Engineer: What surface does this 63-residue minibinder cover? Its target is a cupin domain protein from Pseudomonadota.

Target: MSIQHFAPGDIIDISPVGGNLEATASATLIRENHIEVFRFVLKSGKSTPEHTAAGDLTIQCLQGVVELTMHGRVQVLEANQLVYLKADDAHTVKALADSVLLITILLRRQ

Starting binder: QGPFELDKDILKEAAAIIKDGKDVEEKLRKLAKRWLKKNGYDDPIDIIVVSFMVSIEQAVDAQ

A model of the two together, with the target as the first chain:
Amino acid sequence: MSIQHFAPGDIIDISPVGGNLEATASATLIRENHIEVFRFVLKSGKSTPEHTAAGDLTIQCLQGVVELTMHGRVQVLEANQLVYLKADDAHTVKALADSVLLITILLRRQ
Amino acid sequence: QGPFELDKDILKEAAAIIKDGKDVEEKLRKLAKRWLKKNGYDDPIDIIVVSFMVSIEQAVDAQ
Repeated sequence: MSIQHFAPGDIIDISPVGGNLEATASATLIRENHIEVFRFVLKSGKSTPEHTAAGDLTIQCLQGVVELTMHGRVQVLEANQLVYLKADDAHTVKALADSVLLITILLRRQ
Repeated sequence: QGPFELDKDILKEAAAIIKDGKDVEEKLRKLAKRWLKKNGYDDPIDIIVVSFMVSIEQAVDAQ
């Protein structure tokens, strides 16, 4: 896993990696005061604990399939799908297959 | 280097937490927060802590 240092205007390749997920690592792609973007690898059968973000966010599925549980509702997020969540939305993510997510968080400056 | 660059020390501590089996989620969260702070994430937001915690757990499982 690594933090990659991308400058404004840099093109970041978020293409699906296919079946070689074992070589794919979670990585912070963008870390700015007002926006954070990271790639999150979640192996089949793994779940996050329930959590919130500090800002509004999108969760985009780049590869695989996950279940999103939020407010007692379960939704399936597949590749090429994206969901928008508010900062206060507590949620859990479970991978039904090896999955790669792109997460974009809008942060408020303090 | 960076918060997602895991080393053998963090994996060894995480493996011990998982083997003990008591309060694993809480203990892994605390480990993740400590490591993130050490690596420049002062007061990391919860989604980053959780993502790092899960990445640690997956790396331990792969050993």

Analyst: It covers strands bearing target F38 and F40, plus neighbouring loops, including target K46 through A54. The binder's third helix supplies most of the contact. All structures and outcomes here are computed predictions, untested by experiment.

Engineer: True or false: P3→A, I47→T and S51→I together favor binding over the start.

Analyst: True, as predicted, and this candidate becomes the running best. Binder residue 47 trades target H51, T52 and A53 for packing against target F38 and I105. Residue 51 still meets target F38 and F40, whose rings plausibly suit isoleucine better than serine, and A3 now grazes target A25 through A27. No mutation earns the credit alone.

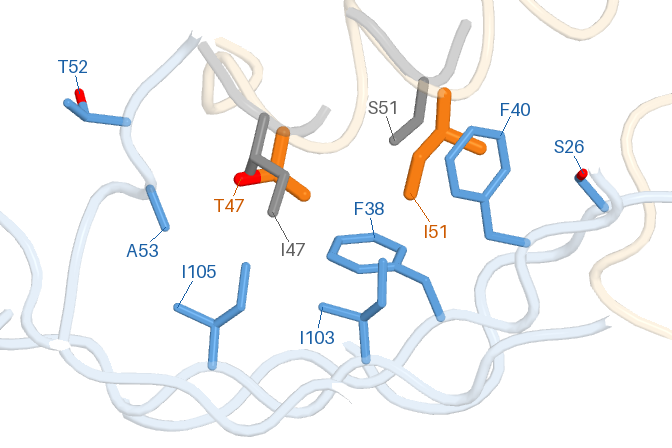
I47→T and S51→I near target F38, F40 and I105, with old side chains gray, new ones orange and target residues blue. Here and below, any dashes link polar atoms that lie close in one sampled model; the text follows the consensus of the predictions, so the two can differ.

Engineer: Would dropping L36→S, E57→K and Q58→K mean missing a better binder?

Analyst: No, predicted binding declines sharply, and no reliable pose emerges. Binder Q58 normally hydrogen-bonds to the backbone of target V41 and K43, while L36 brushes target I3. Both new lysines would sit near target K46, so repulsion may compound the loss of those bonds.

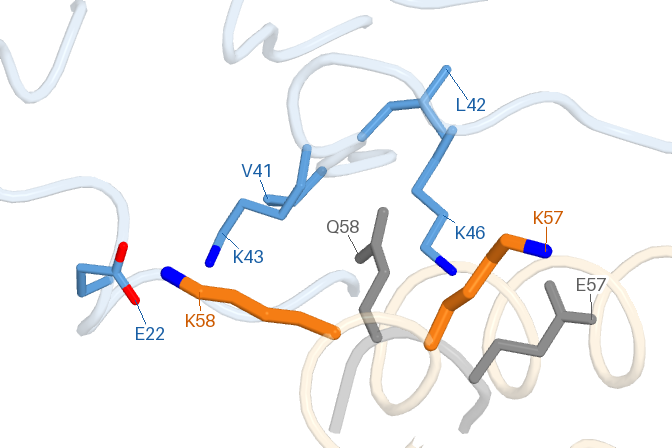
Q58→K and E57→K laid onto the earlier pose, near target V41, K43 and K46.

Engineer: What affinity change is expected from F4→D, L36→N and F52→W?

Analyst: A large predicted decrease, with the pose left uncertain. Binder F4 lies against target I3, S26 and A27, where a charged aspartate probably fits poorly. Binder L36 has little target contact and F52 none that lasts, though changing them could disturb the fold.

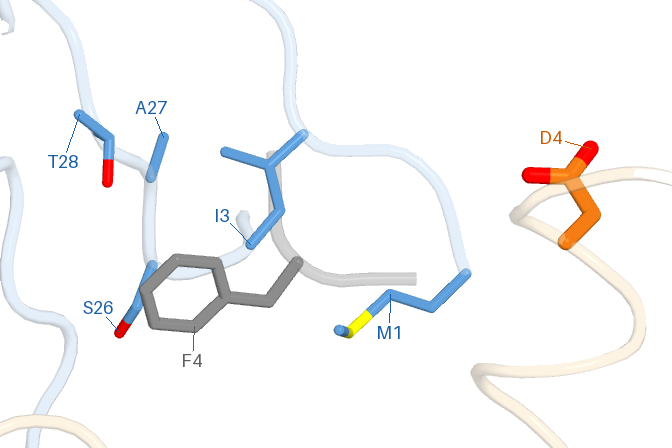
F4→D laid onto the earlier pose, near target I3, S26 and A27.

Engineer: Is Y41→W better, worse or the same as the running best?

Analyst: About the same in predicted binding, so tyrosine stays. Both rings rest against target T28 and R31. Tryptophan loses target I3 while binder G40 gains a backbone hydrogen bond to target R31, perhaps an even trade.

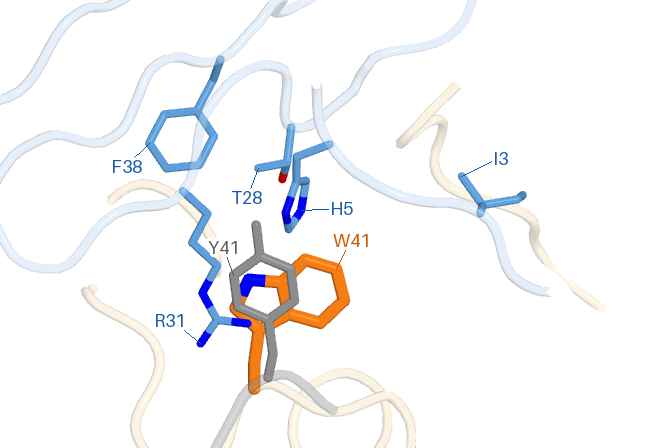
Y41→W beside target I3, T28 and R31.

Engineer: Should the candidate with A3→Y, R29→L and F52→Q bind worse?

Analyst: Yes, it is predicted to be far worse, with no dependable placement. Beforehand, binder A3 only skims target A25 through A27, R29 skims target P49 through H51, and F52 has no steady partner. Such light contacts don't explain the loss.

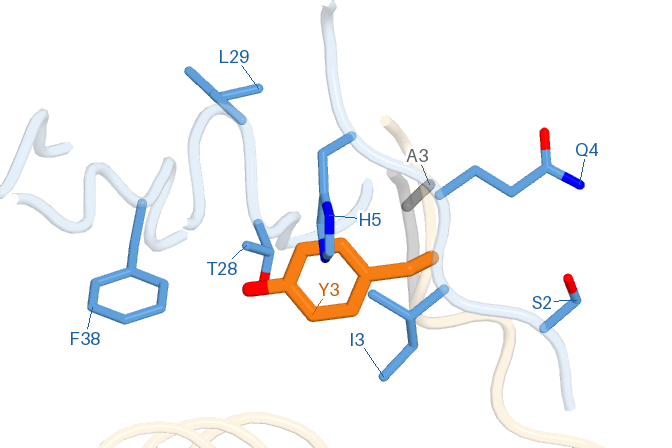
A3→Y laid onto the earlier pose, near target I3, Q4 and T28.

Engineer: In which direction do F4→H, E5→V and D7→M push binding?

Analyst: Predicted binding stays put, as does the running best. Binder residue 4 loses its packing and its backbone bond to target S26. Binder M7 settles against target M1 as residue 5 leaves it, and binder W35 reaches target I3, which may compensate.

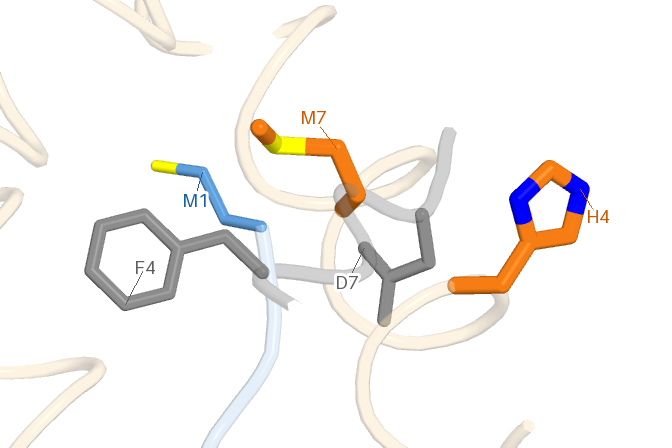
F4→H and D7→M near target M1, with the old binder laid onto the new pose.

Engineer: True or false: V50→Q favors binding.

Analyst: False; it is predicted to disfavor binding strongly, leaving no trustworthy pose. Binder V50 nestles against target T48, P49 and H51. This mutation stands alone, and suggests that a longer, polar side chain cannot replace compact valine there.

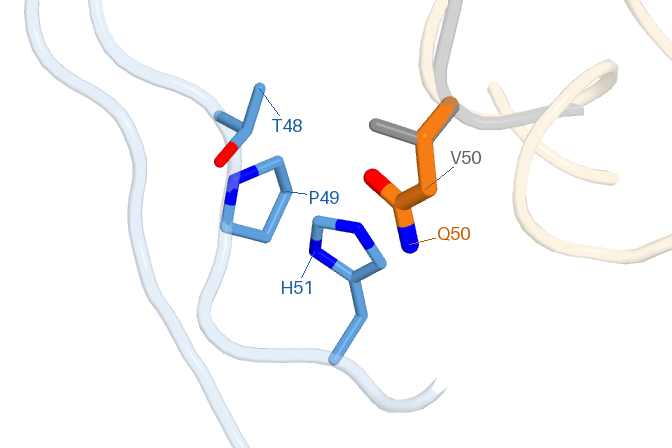
V50→Q beside target T48, P49 and H51.

Engineer: If I skip A3→P, I45→Q and T47→I, do I miss a better binder?

Analyst: No, expected binding is about the same. Binder I47 returns to target H51 through A53, and P3 grazes target S2 and Q4. Binder Q45 gives up target E36 and F38 but hydrogen-bonds to the backbone of target A54. Loop contacts seem to offset lost strand contacts.

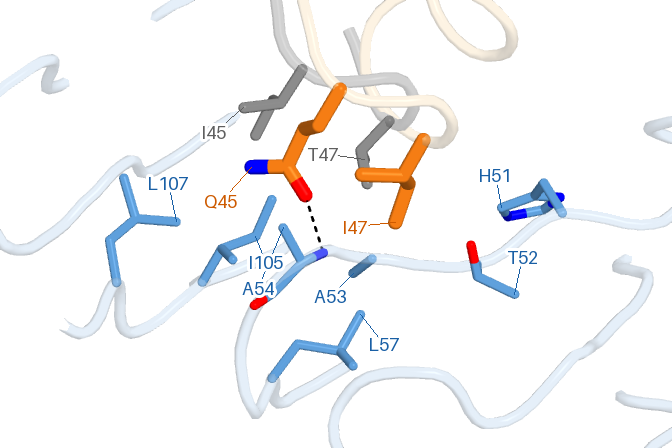
T47→I and I45→Q near target H51, T52, A53 and A54.

Engineer: How should affinity change with R29→Q, D46→Q and D61→Q?

Analyst: No change to speak of is predicted. Binder residues 29 and 46 remain marginal contacts. Residue 61 swaps its salt bridge to target K46 for a hydrogen bond, apparently an adequate substitute.

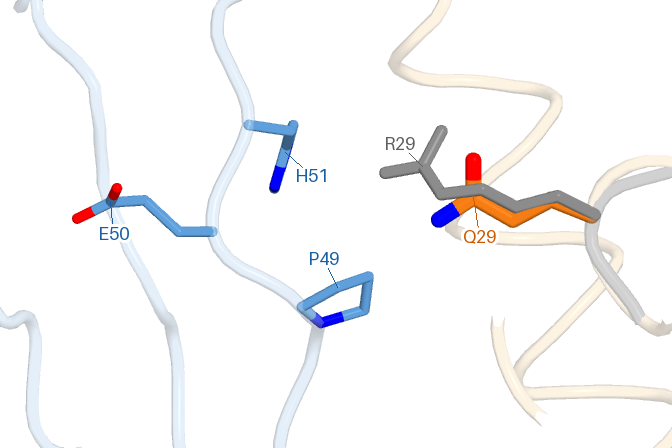
R29→Q near target P49, E50 and H51.

Engineer: How does the candidate with F4→P, I45→Y and T47→V compare with the running best?

Analyst: It is predicted to bind worse. Proline has no backbone NH, which may explain residue 4's lost bond to target S26. Binder residues 45 and 47 both leave target F38, the tyrosine reaching target L107 and the valine target H51 and A53. Any of these could contribute.

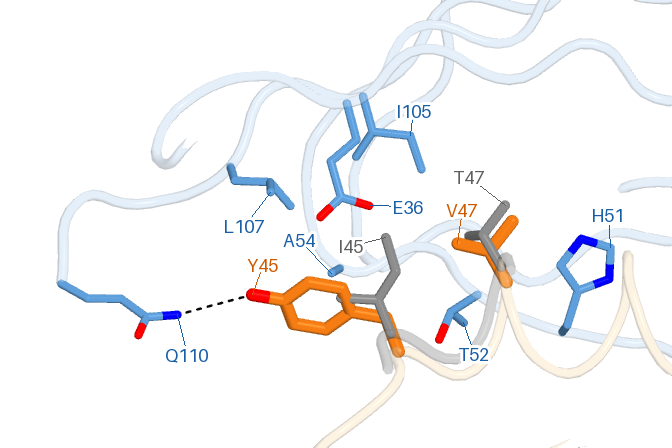
T47→V and I45→Y near target H51, A54, I105 and L107.

Engineer: Should D43→E, I45→T and F52→R weaken binding?

Analyst: No, modelled binding is about level, so none is adopted. Binder residue 45 keeps target A54 but loses target E36 and F38. Residue 43 loses a faint touch on target R109, and residue 52 still has no stable contact.

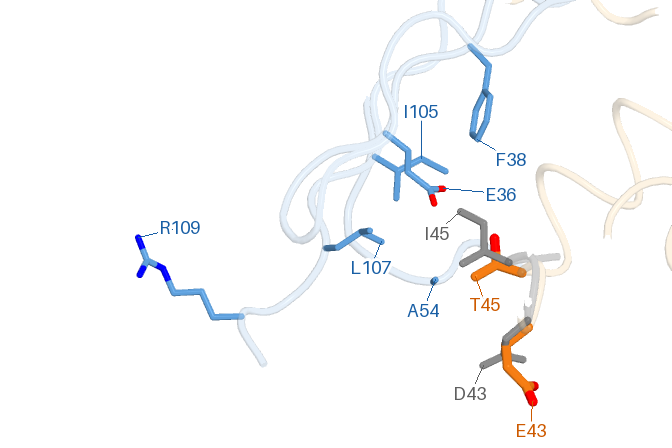
I45→T and D43→E near target E36, A54 and R109.

Engineer: Which way does I45→T alone push binding?

Analyst: Upward in the prediction, making it the running best. Binder T45 again keeps only target A54, but now binder R29 hydrogen-bonds to the backbone of target E50, and V54 meets target L42. The smaller side chain may let the binder seat better. Adding D43→E and F52→R apparently cancels that benefit.

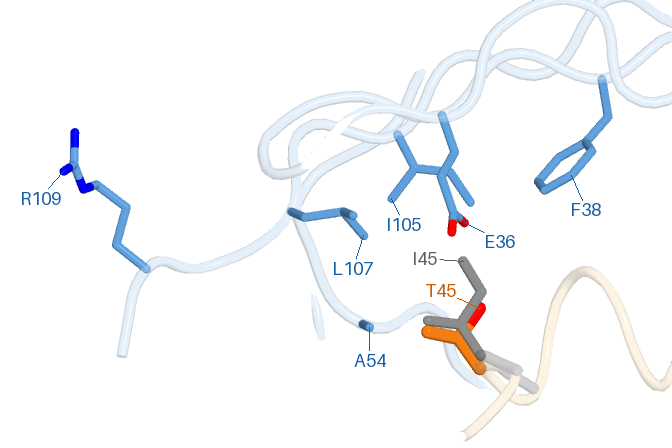
I45→T near target E36, F38 and A54.

Engineer: True or false: Q1→A, F4→R and R29→E favor binding.

Analyst: False; computed binding weakens. Binder residue 1 leaves target F6, and residues 2 and 4 lose backbone pairing with target Q4, T28 and S26, as though the N-terminus peels away. Binder residue 29 also loses its bond to target E50, possibly through charge repulsion.

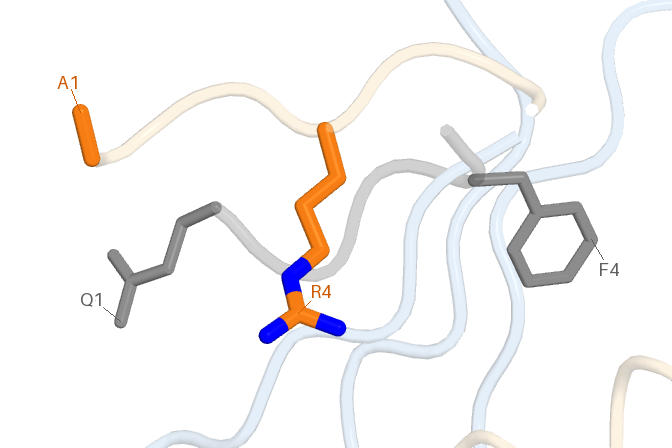
F4→R and Q1→A, with the old binder laid onto the new pose and no target residue close enough to draw.

Engineer: Would discarding D42→K with I51→F cost me a better binder?

Analyst: No, predicted binding falls steeply. Binder F51 keeps target F38 and F40 and adds target T48, H51 and I103, but binder G2, V54 and S55 lose contacts. The bulky ring may wedge the surfaces apart. Residue 42 grazes target R31 either way, though a positive charge there could also hurt.

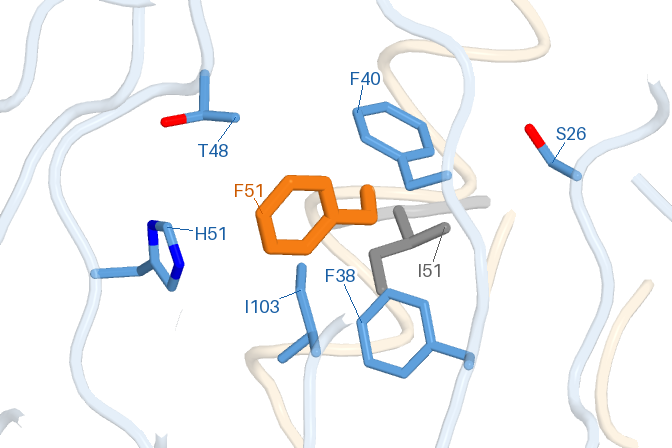
I51→F among target F38, F40, T48, H51 and I103.

Engineer: What is the expected affinity change for S55→T?

Analyst: Essentially none is predicted, so serine stays. Its hydrogen bond to target S26 fades to a light touch with threonine, while binder Y41 gains target T28. That bond looks dispensable.

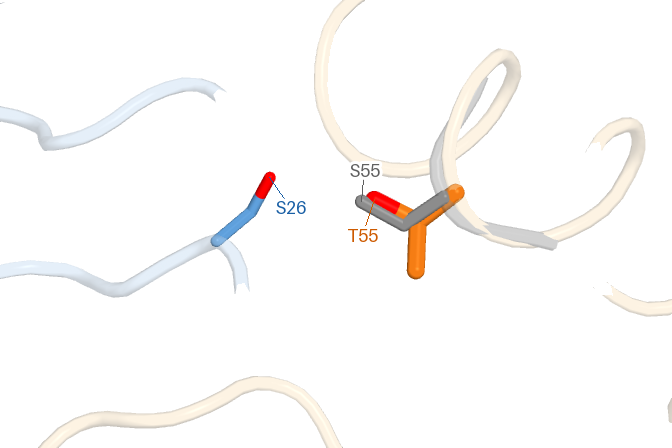
S55→T beside target S26.

Engineer: Better, worse or the same with F4→I, N39→H and D61→N?

Analyst: Worse, by prediction. Binder I4 keeps the backbone bond to target S26 but lacks the ring's packing on target S26 and A27. Binder residue 39 loosens from target I3, and residue 61 loses its salt bridge to target K46. The losses may add up.

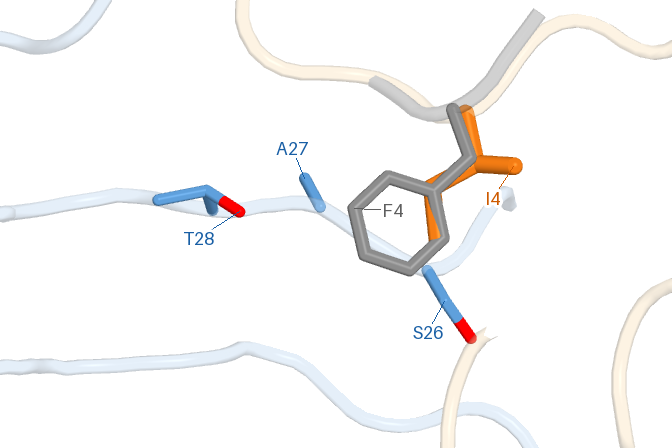
F4→I beside target S26, A27 and T28.

Engineer: Should T47→V with M53→L bind worse than the running best?

Analyst: Yes, weaker binding is expected. Valine, similar in size but lacking threonine's hydroxyl, keeps target I105 and shifts from target F38 to A53. Binder residue 53 loses its hold on target P49. Either change could be responsible.

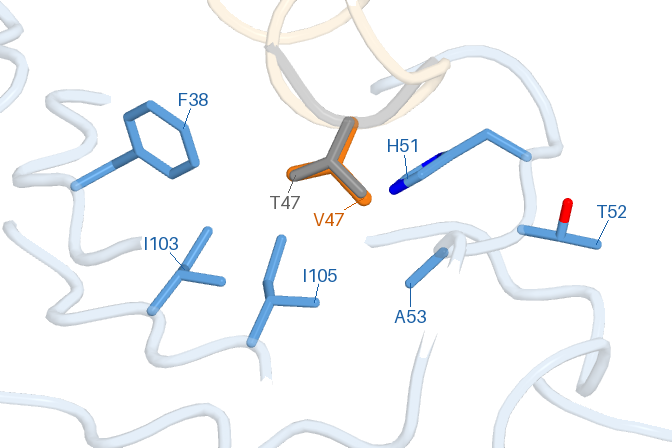
T47→V near target F38, A53 and I105.

Engineer: Where do L11→I, I48→A and F52→A move binding?

Analyst: Upward, as modelled, and all are carried forward. Binder A48 still meets target F38, while residues 11 and 52 have no steady target contact before or after. Binder T45 gains a hydrogen bond to target E36 and Y41 packs against target T28, although binder V54 and S55 lose contacts. Less bulk may allow a better fit.

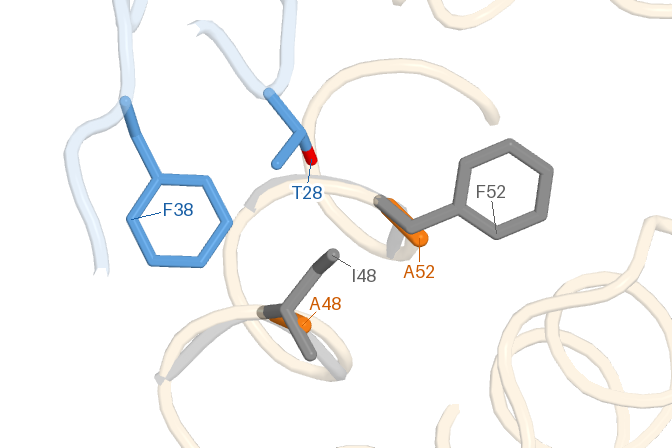
I48→A and F52→A with target T28 and F38.

Engineer: True or false: I10→T with A48→L favors binding.

Analyst: True, the prediction improves and both are kept. Binder L48 retains target F38 and reaches target R31, plausibly along arginine's nonpolar stem. Binder G2 gains a hydrogen bond to target T28, and S55 regains its bond to target S26. Residue 10 stays off the interface, but an indirect contribution remains possible.

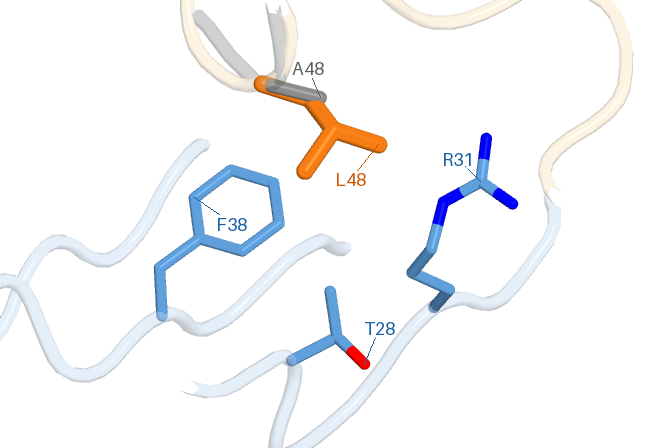
A48→L beside target T28, R31 and F38.

Engineer: Which design is best overall?

Analyst: That last candidate, predicted to bind far better than the start, with a confidently modelled interface. It carries P3→A, I10→T, L11→I, I45→T, I47→T, I48→L, S51→I and F52→A.

Final binder: QGAFELDKDTIKEAAAIIKDGKDVEEKLRKLAKRWLKKNGYDDPTDTLVVIAMVSIEQAVDAQ

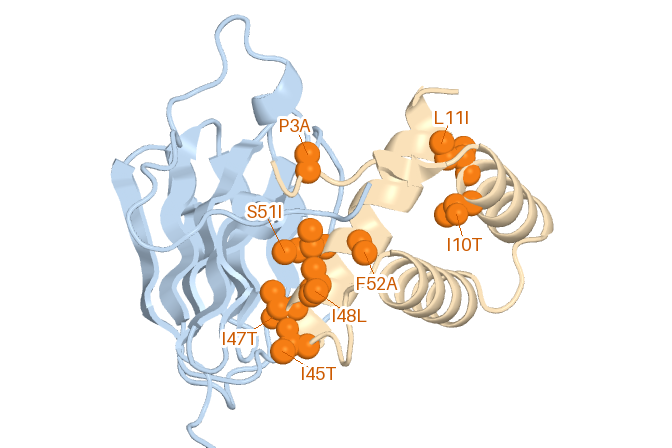
The final complex, target pale blue and binder pale orange, with side chains that differ from the start as orange spheres.

Engineer: So what does this target want from a binder?

Analyst: The predictions favor moderately sized nonpolar side chains along the third helix: binder L48, I51 and V54 over the target's F38 and F40 patch, and binder V50 and M53 against the loop around target P49. Small, polar threonine suits position 45, near target E36 and A54, and serves at 47, against target F38 and I105.

At the edges, they favor backbone pairing by the binder's N-terminus, with F4 lying on target S26 and A27, and an aromatic residue 41 against target T28 and R31. Binder Q58 supplies hydrogen bonds to the target backbone, and residue 61 a salt bridge or hydrogen bond to target K46.

They argue most directly against glutamine at binder position 50. Evidence from combined mutations also discourages phenylalanine at 51, valine at 47, lysines near target K46, and losing binder F4's packing without new contacts to replace it.